Editing an antibody against an FeS cluster biogenesis domain-containing protein

The binder covers a largely hydrophobic set of strands, bordered by mostly acidic loops, on an FeS cluster biogenesis domain-containing protein from Flammeovirga.

Target sequence: MLDLKENILDKLAGLYSGKLFKVVDDFKYEVDAQTSITVDEMNNLRLEIIMDGCESGETMPLATKEVGSDMFEVCYNDREESLEGKVDLLNRMLSFKVESPRSGETQFVGCI

Starting antibody Fv: VH: QITLKESGPTLVKPTQTLTLTCTVSGFSVKYHDIHWIRQPPGKALEWLGVIEIFGPPKYNAAFMSRLTITKDNSKNQVVLTMNNMDPVDTATYYCARMFSFFIRDDYWGQGTLVTVSS VL: DIQMTQSPSSLSASVGDRVTITCKASQDISKYLAWYQQKPGKAPKLLIYDASKRATGVPDRFSGSGYGTDFTFTISSLQPEDIATYFCQQYYSSTFTFGQGTKLEIK

Structure prediction before any mutation:
Amino acid sequence: MLDLKENILDKLAGLYSGKLFKVVDDFKYEVDAQTSITVDEMNNLRLEIIMDGCESGETMPLATKEVGSDMFEVCYNDREESLEGKVDLLNRMLSFKVESPRSGETQFVGCI
Amino acid sequence: QITLKESGPTLVKPTQTLTLTCTVSGFSVKYHDIHWIRQPPGKALEWLGVIEIFGPPKYNAAFMSRLTITKDNSKNQVVLTMNNMDPVDTATYYCARMFSFFIRDDYWGQGTLVTVSS
Amino acid sequence: DIQMTQSPSSLSASVGDRVTITCKASQDISKYLAWYQQKPGKAPKLLIYDASKRATGVPDRFSGSGYGTDFTFTISSLQPEDIATYFCQQYYSSTFTFGQGTKLEIK
Repeated sequence: MLDLKENILDKLAGLYSGKLFKVVDDFKYEVDAQTSITVDEMNNLRLEIIMDGCESGETMPLATKEVGSDMFEVCYNDREESLEGKVDLLNRMLSFKVESPRSGETQFVGCI
Repeated sequence: QITLKESGPTLVKPTQTLTLTCTVSGFSVKYHDIHWIRQPPGKALEWLGVIEIFGPPKYNAAFMSRLTITKDNSKNQVVLTMNNMDPVDTATYYCARMFSFFIRDDYWGQGTLVTVSS
Repeated sequence: DIQMTQSPSSLSASVGDRVTITCKASQDISKYLAWYQQKPGKAPKLLIYDASKRATGVPDRFSGSGYGTDFTFTISSLQPEDIATYFCQQYYSSTFTFGQGTKLEIK
């Protein structure tokens, strides 16, 4: 059981390269970005968005749920911000949306 | 090392147009929101506007008719243009990379004092 | 515009004292409040963001609290280098606004 969970976490973890983007008035604004998913000392997944090689030093803890063969949902919520996404282990892809009341919805799509 | 530096005229006559350039080193303006803030001598900070990663520029409504903010990714520069200057616009002008949802640090330029007088 | 009202306008305290500055927003701004330190002739420096989180490299003696409309900034043990003007700033709306500042002097 522990070995199987650690194997799954290792498969979800990685450096996903892709686009971070937002749609404003039907116009898409995007930049190249990376999303790092790591496993912390307590065997929890942590997510960090990296733009221009800049790290914020803050990470988002992820809850995960298997939703299909090689498909996982990932999420984060607090009082103001939320992240909802999916990892497709077969295609090695990550997609998510981050929403806050201040800035609206920003999306990421990337792969290993 | 991350730096921002404001450059432009330090003396402007009333009714003239002010143009200030923020030259950035250590990061790319393509990937970050850049703000302009001013401070009249001895007074509070006033936010002027921002040029964002994900959208068109936004301006303080009190100044929006006179302000334009543009950027040039290849030069790593952001430009503030402010029309119809008045002596009350005398202030130190700053450009800054302020913290955001994705970036929890801020960096400010040293500021440039612009005096508006005859 | 969301108005930010700081209290007090100026403050004098001794080294080692606990210093408290307050900021009130004219409407609910959730956690979206920052505290800045500005020394004479220098640009402001971010100390606290999201009401209570210290920026990178900021000493533990600086702290913030609050949510909604009432916010507090605290220096737990005042040091000589803390002479500055301190500003609160809201970033809840698309138009940022700053408090009028609090000048802190050491006796």

Nothing here is made or measured in a laboratory; all structures and binding effects are computed. Numbering runs sequentially along each chain, and numbered residues without a heavy-chain or light-chain label belong to the target. Each step edits the working design, the best so far, and is compared with it.

Step 1. Problem: Heavy-chain F101Y adds a hydroxyl to a ring resting against Met60, Glu81 and Val98. In which direction, if any, does predicted binding move? Solution: There is no clear change, so the edit is dropped. The tyrosine only grazes Ser103, and the contacts do not explain why the lost packing costs so little.

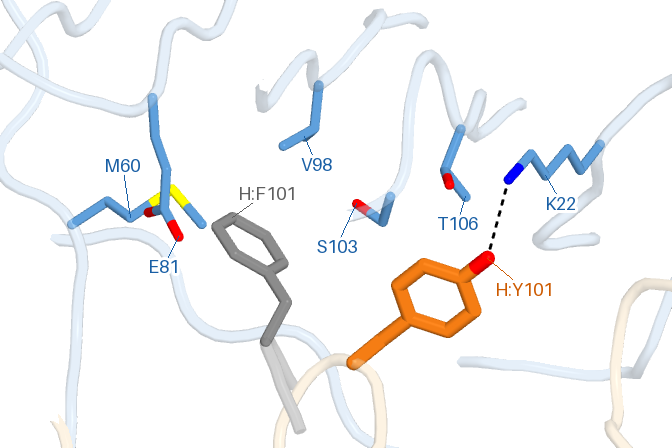
Heavy-chain F101Y near Met60, Glu81, Val98 and Ser103, with the old side chain gray, the new one orange and target residues blue. In every panel, a dashed line is a polar contact in that particular model; the description keeps to bonds found in a majority of the models.

Step 2. Problem: Heavy-chain I103T+R104Y and light-chain Y49K replace, respectively, a Met51 contact, a salt bridge to Glu58 and a hydrogen bond to Glu58. Would modelled binding be worse or better? Solution: Neither, and the edits are dropped. Threonine brushes Glu55 through Gly57, the new tyrosine lies against Glu58, and lysine finds no steady partner. The tyrosine's packing may partly offset the lost bonds.

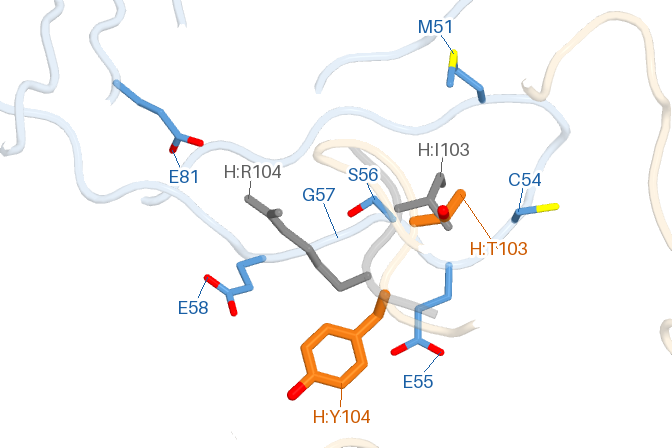
Heavy-chain I103T+R104Y beside Met51, Ser56 and Glu58.

Step 3. Problem: Heavy-chain I53N+G55F+I103N changes an isoleucine on Val31 and Met51, a glycine grazing Tyr29, and another isoleucine on Met51. What is the predicted verdict? Solution: Very unfavorable: much weaker predicted binding, so none is kept. The variant cannot be placed reliably on the target. Lost hydrophobic packing or crowding where glycine stood could be responsible.

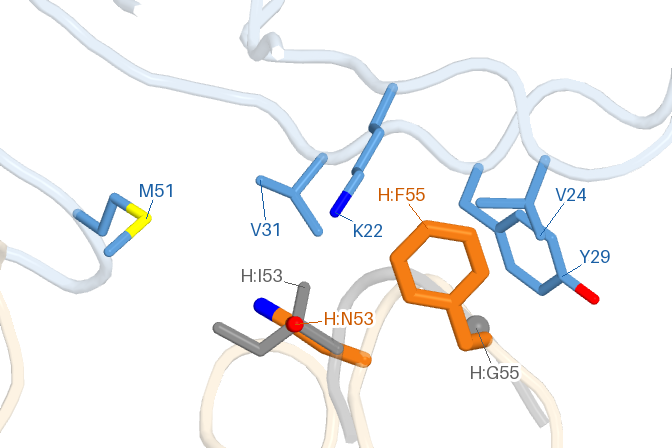
Heavy-chain I53N+G55F overlaid on the working design's pose, near Tyr29, Val31 and Met51.

Step 4. Problem: Heavy-chain F54L replaces a ring contacting Leu20, Phe21, Lys22, Tyr29 and Val31. Indicate the direction of any predicted change. Solution: Upward: predicted binding improves, and the edit enters the working design. Leucine meets Leu20, Tyr29 and Glu30, while heavy-chain Pro56 gains packing with Tyr29 and heavy-chain Arg104 with Ser56. The smaller hydrophobic side chain may let its loop settle closer to the strands.

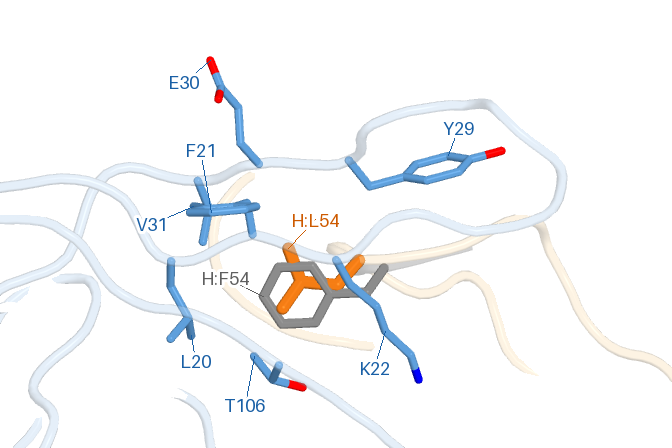
Heavy-chain F54L among Leu20, Tyr29, Glu30 and Val31.

Step 5. Problem: Heavy-chain F101L swaps out the ring lying on Met60, Glu81 and Val98. Would modelled binding be worse or better? Solution: Neither, so phenylalanine stays. Leucine skims the same residues, and the light chain loses a salt bridge and a hydrogen bond to Glu81. Close packing here appears dispensable.

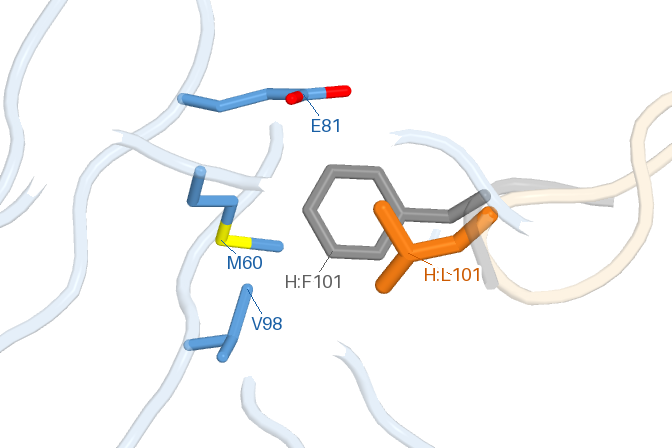
Heavy-chain F101L beside Met60, Glu81 and Val98.

Step 6. Problem: Heavy-chain L54F+I103Y+R104T changes the leucine on Leu20, Tyr29 and Glu30, the isoleucine on Met51, and the arginine paired with Glu58. What is the predicted verdict? Solution: Unfavorable: weaker predicted binding, and the edits are dropped. Phenylalanine resumes its earlier contacts, tyrosine meets Cys54, and threonine touches Glu58 without a salt bridge. New hydrogen bonds to Asp52, Gly53 and Glu55 apparently fail to compensate. Reversing step 4 probably contributes, though the other edits may too.

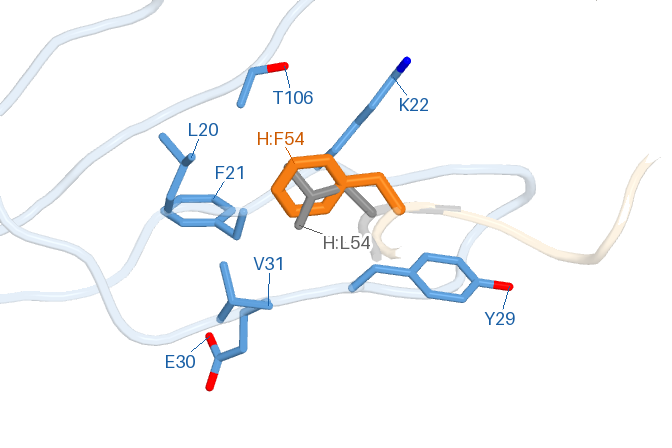
Heavy-chain L54F among Leu20, Phe21, Lys22 and Tyr29.

Step 7. Problem: Light-chain Y92F removes the hydroxyl from a ring resting on Pro101. Which way, if any, does predicted binding move? Solution: It holds level, and tyrosine stays. Phenylalanine lightly touches Pro101 and Arg102; the hydroxyl seems to contribute little.

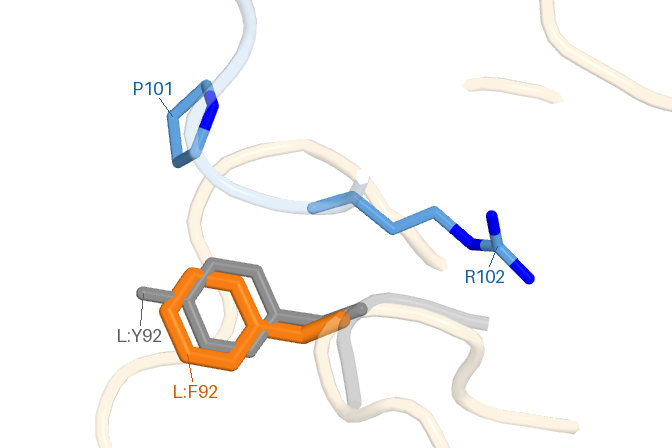
Light-chain Y92F beside Pro101 and Arg102.

Step 8. Problem: Heavy-chain L54V+F101Y+I103L alters the leucine on Leu20, Tyr29 and Glu30, the ring on Met60, Glu81 and Val98, and the isoleucine on Met51. Would modelled binding be worse or better? Solution: Far worse, so none is kept. No trustworthy bound arrangement emerges. Valine may be too short to reach the strands, but its effect is not isolated.

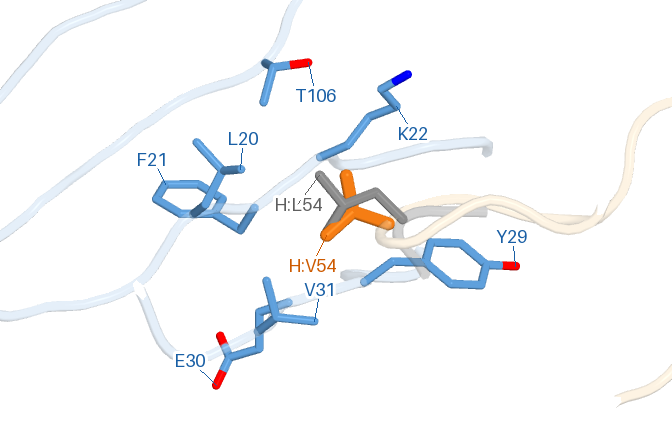
Heavy-chain L54V near Leu20, Tyr29 and Glu30.

Step 9. Problem: Heavy-chain P56V replaces a proline nestled against Val24 and Tyr29. What is the predicted verdict? Solution: Very unfavorable: much weaker predicted binding, so proline stays. The variant's placement is too uncertain to read contacts from. Since valine is also hydrophobic, proline's ring shape or its restraint on the backbone probably matters.

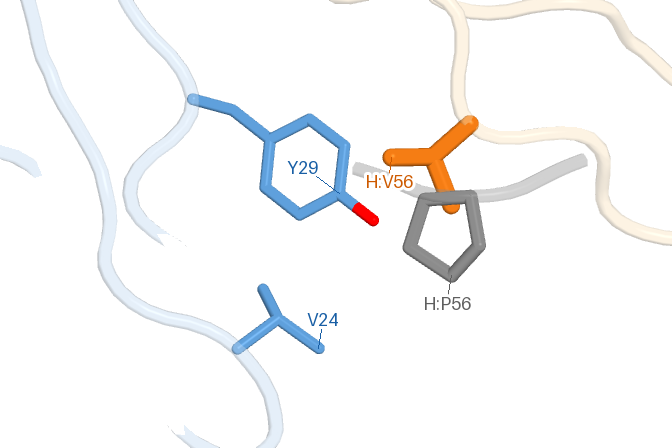
Heavy-chain P56V overlaid on the working design's pose, beside Val24 and Tyr29.

Step 10. Problem: Heavy-chain I53L+R104N and light-chain S30K change a Met51 contact, a salt bridge to Glu58 and a hydrogen bond to Glu80, respectively. Indicate the direction of any predicted change. Solution: No clear shift, and the edits are dropped. Leucine contacts Val31 and Met51, asparagine grazes Ser56 and Glu58, and lysine lies along Glu80. A new salt bridge from light-chain Lys31 to Asp78 may balance the one lost.

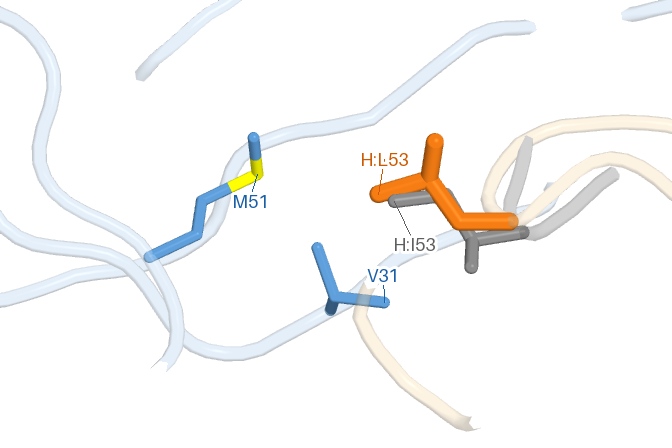
Heavy-chain I53L beside Val31 and Met51.

Step 11. Problem: Light-chain S30G+Y32V+Y92L replaces a serine bonded to Glu80, a tyrosine contacting Glu80, Glu81, Pro101 and Arg102, and a tyrosine on Pro101. Would modelled binding be worse or better? Solution: Neither, and the working design stands. Glycine hardly reaches Glu80, while valine and leucine both meet Pro101. A new backbone hydrogen bond between light-chain Ser93 and Pro101 may help offset the lost contacts.

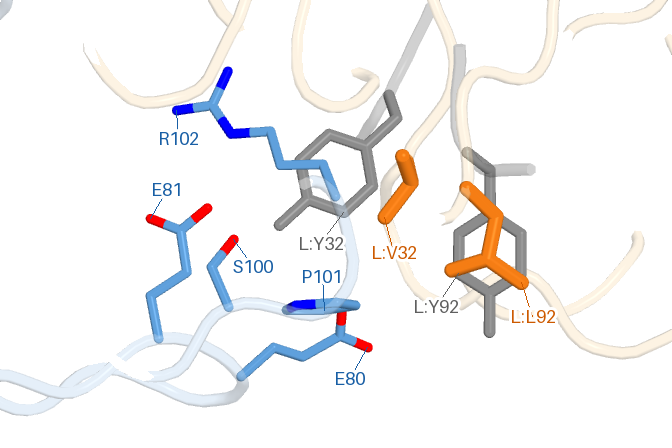
Light-chain Y32V+Y92L near Glu80, Pro101 and Arg102.

Step 12. Problem: Heavy-chain F27R+Y31R+H32R replaces a phenylalanine grazing Asp52, a tyrosine on Val31, Asp32 and Asp52, and a histidine contacting Asp52 and Cys54. What is the predicted verdict? Solution: Unfavorable: weaker predicted binding, so none is kept. The first arginine bonds to Glu55 and the Gly53 backbone, and the others contact Asp52. Added charge apparently cannot repay the packing lost on Val31, Asp32 and Cys54.

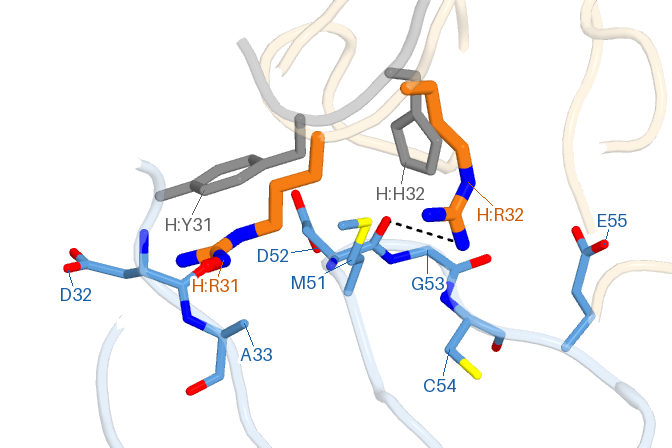
Heavy-chain Y31R+H32R near Asp32, Asp52 and Cys54.

Step 13. Problem: Light-chain Y49L replaces a framework tyrosine hydrogen-bonded to Glu58. Which way, if any, does predicted binding move? Solution: Neither way, so tyrosine stays. Leucine makes no lasting contact, and heavy-chain Arg104 loses its salt bridge to Glu58. These bonds may be worth little because water competes for them.

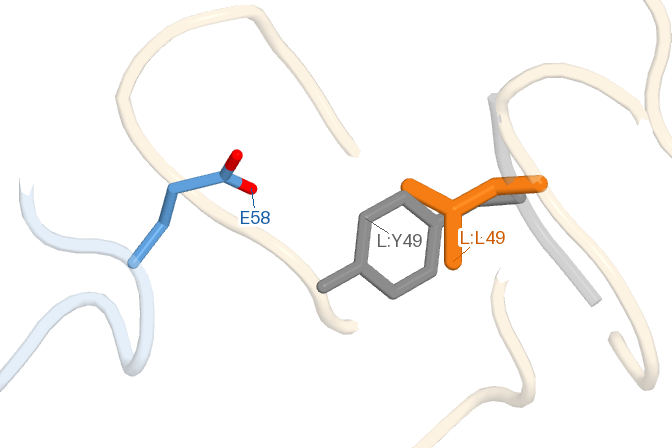
Light-chain Y49L near Glu58.

Step 14. Problem: Heavy-chain P56V+F102L and light-chain S30R change the proline on Val24 and Tyr29, a ring on Leu20, Ile49, Met51 and Thr106, and the serine bonded to Glu80. Would modelled binding be worse or better? Solution: Far worse, and all are dropped. No dependable complex is predicted. The proline edit alone does similar damage in step 9, so the other two cannot be judged.

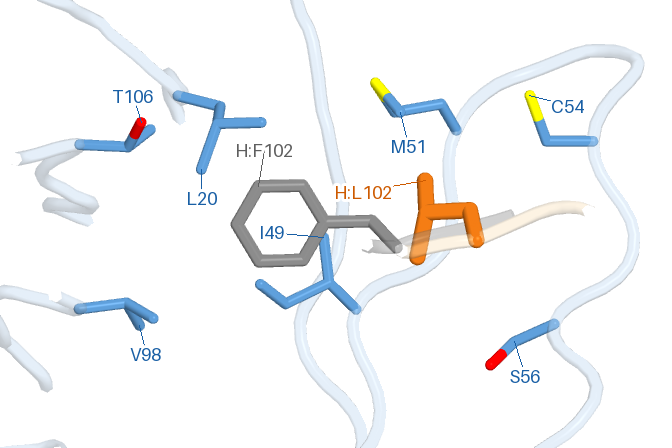
Heavy-chain F102L among Leu20, Ile49, Met51 and Thr106.

Step 15. Problem: Heavy-chain I53V+M98Q and light-chain Y91D change an isoleucine on Met51, a methionine without steady target contact, and a tyrosine whose backbone bonds to Arg102. What is the predicted verdict? Solution: Favorable: stronger predicted binding, and all three enter the working design. Valine rests on Val31, and glutamine has no steady target partner. The new aspartate and light-chain Asp50 both form salt bridges with Arg102, while light-chain Lys31 pairs with Glu80. Charge pairing is a plausible cause, although no edit is tested alone.

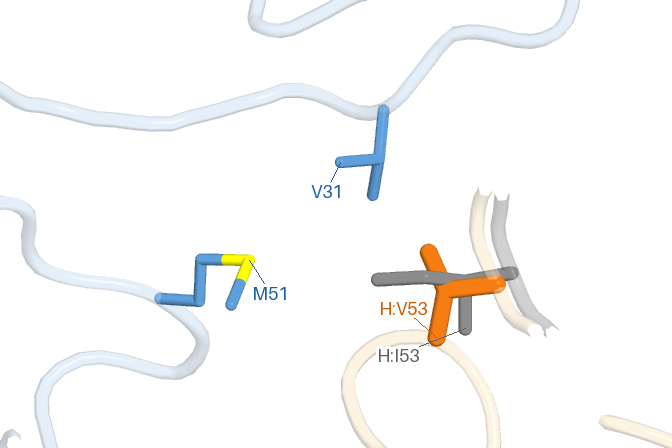
Heavy-chain I53V beside Val31 and Met51.

Step 16. Problem: Heavy-chain H32Y replaces a histidine that now only brushes Asp52 and Cys54. Indicate the direction of any predicted change. Solution: None is apparent, and histidine stays. Tyrosine leans on Asp52, and heavy-chain Arg104 gains a hydrogen bond to the Ser56 backbone, but these additions seem too minor to matter.

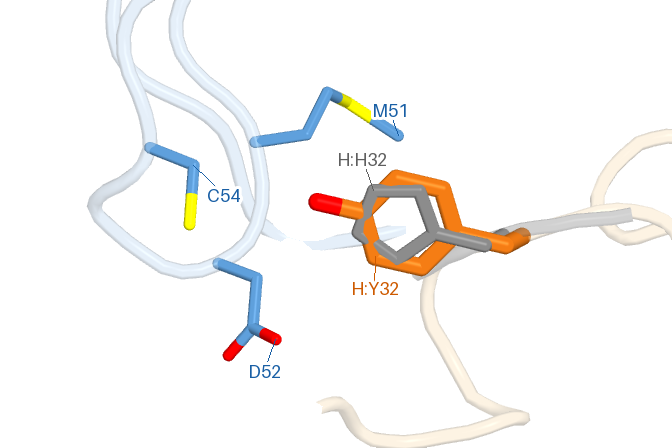
Heavy-chain H32Y near Met51, Asp52 and Cys54.

Step 17. Problem: Heavy-chain I103S replaces an isoleucine now grazing Ser56 and Gly57. Would modelled binding be worse or better? Solution: Neither, so isoleucine stays. Serine just reaches Ser56, and contacts elsewhere with Thr106 and Glu81 lapse. The isoleucine probably has little packing to lose.

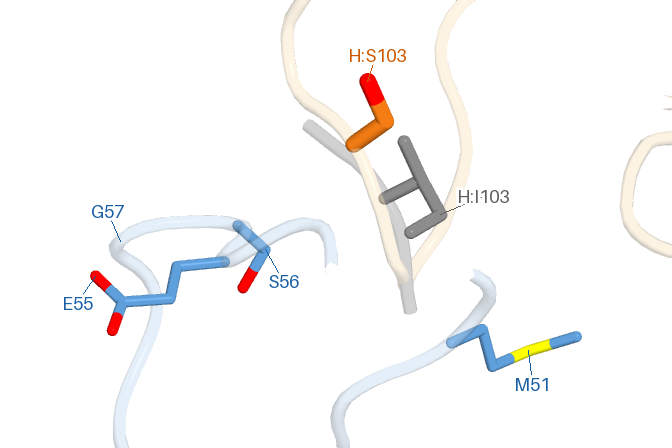
Heavy-chain I103S near Glu55, Ser56 and Gly57.

The best design overall comes from step 15. It carries heavy-chain I53V+F54L+M98Q and light-chain Y91D, and is predicted to bind better than the start, with a confidently modelled interface.

Final sequence: VH: QITLKESGPTLVKPTQTLTLTCTVSGFSVKYHDIHWIRQPPGKALEWLGVIEVLGPPKYNAAFMSRLTITKDNSKNQVVLTMNNMDPVDTATYYCARQFSFFIRDDYWGQGTLVTVSS VL: DIQMTQSPSSLSASVGDRVTITCKASQDISKYLAWYQQKPGKAPKLLIYDASKRATGVPDRFSGSGYGTDFTFTISSLQPEDIATYFCQQDYSSTFTFGQGTKLEIK

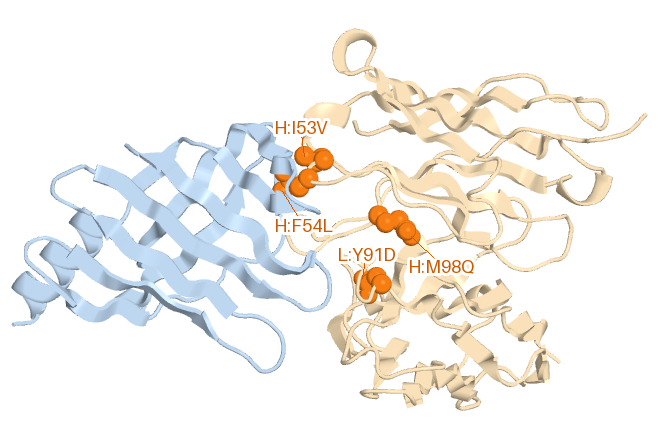
The final complex, with the target pale blue, the binder pale orange and side chains that differ from the start as orange spheres.

On the target's strands, the predictions favor well-fitted hydrophobic side chains. The clearest evidence is for heavy-chain Leu54 against Leu20 and Tyr29 through Val31, and heavy-chain Pro56 against Val24 and Tyr29. Heavy-chain Tyr31 and Val53 cover Val31, and heavy-chain Phe102 covers Ile49 and Thr106, though none is tested alone.

On the loops, the predictions favor locally matched charges: light-chain Asp50 and Asp91 facing Arg102, and light-chain Lys31 facing Glu80 and Glu81. The bonds to Glu58 appear more negotiable, as do heavy-chain Phe101, heavy-chain Ile103 and light-chain Tyr92.

The predictions disfavor valine in place of heavy-chain Pro56 and phenylalanine in place of heavy-chain Leu54. Combined edits also suggest avoiding a shorter side chain at that leucine, polar or bulky replacements on either side of it, and a cluster of arginines in place of the heavy-chain rings near Asp52.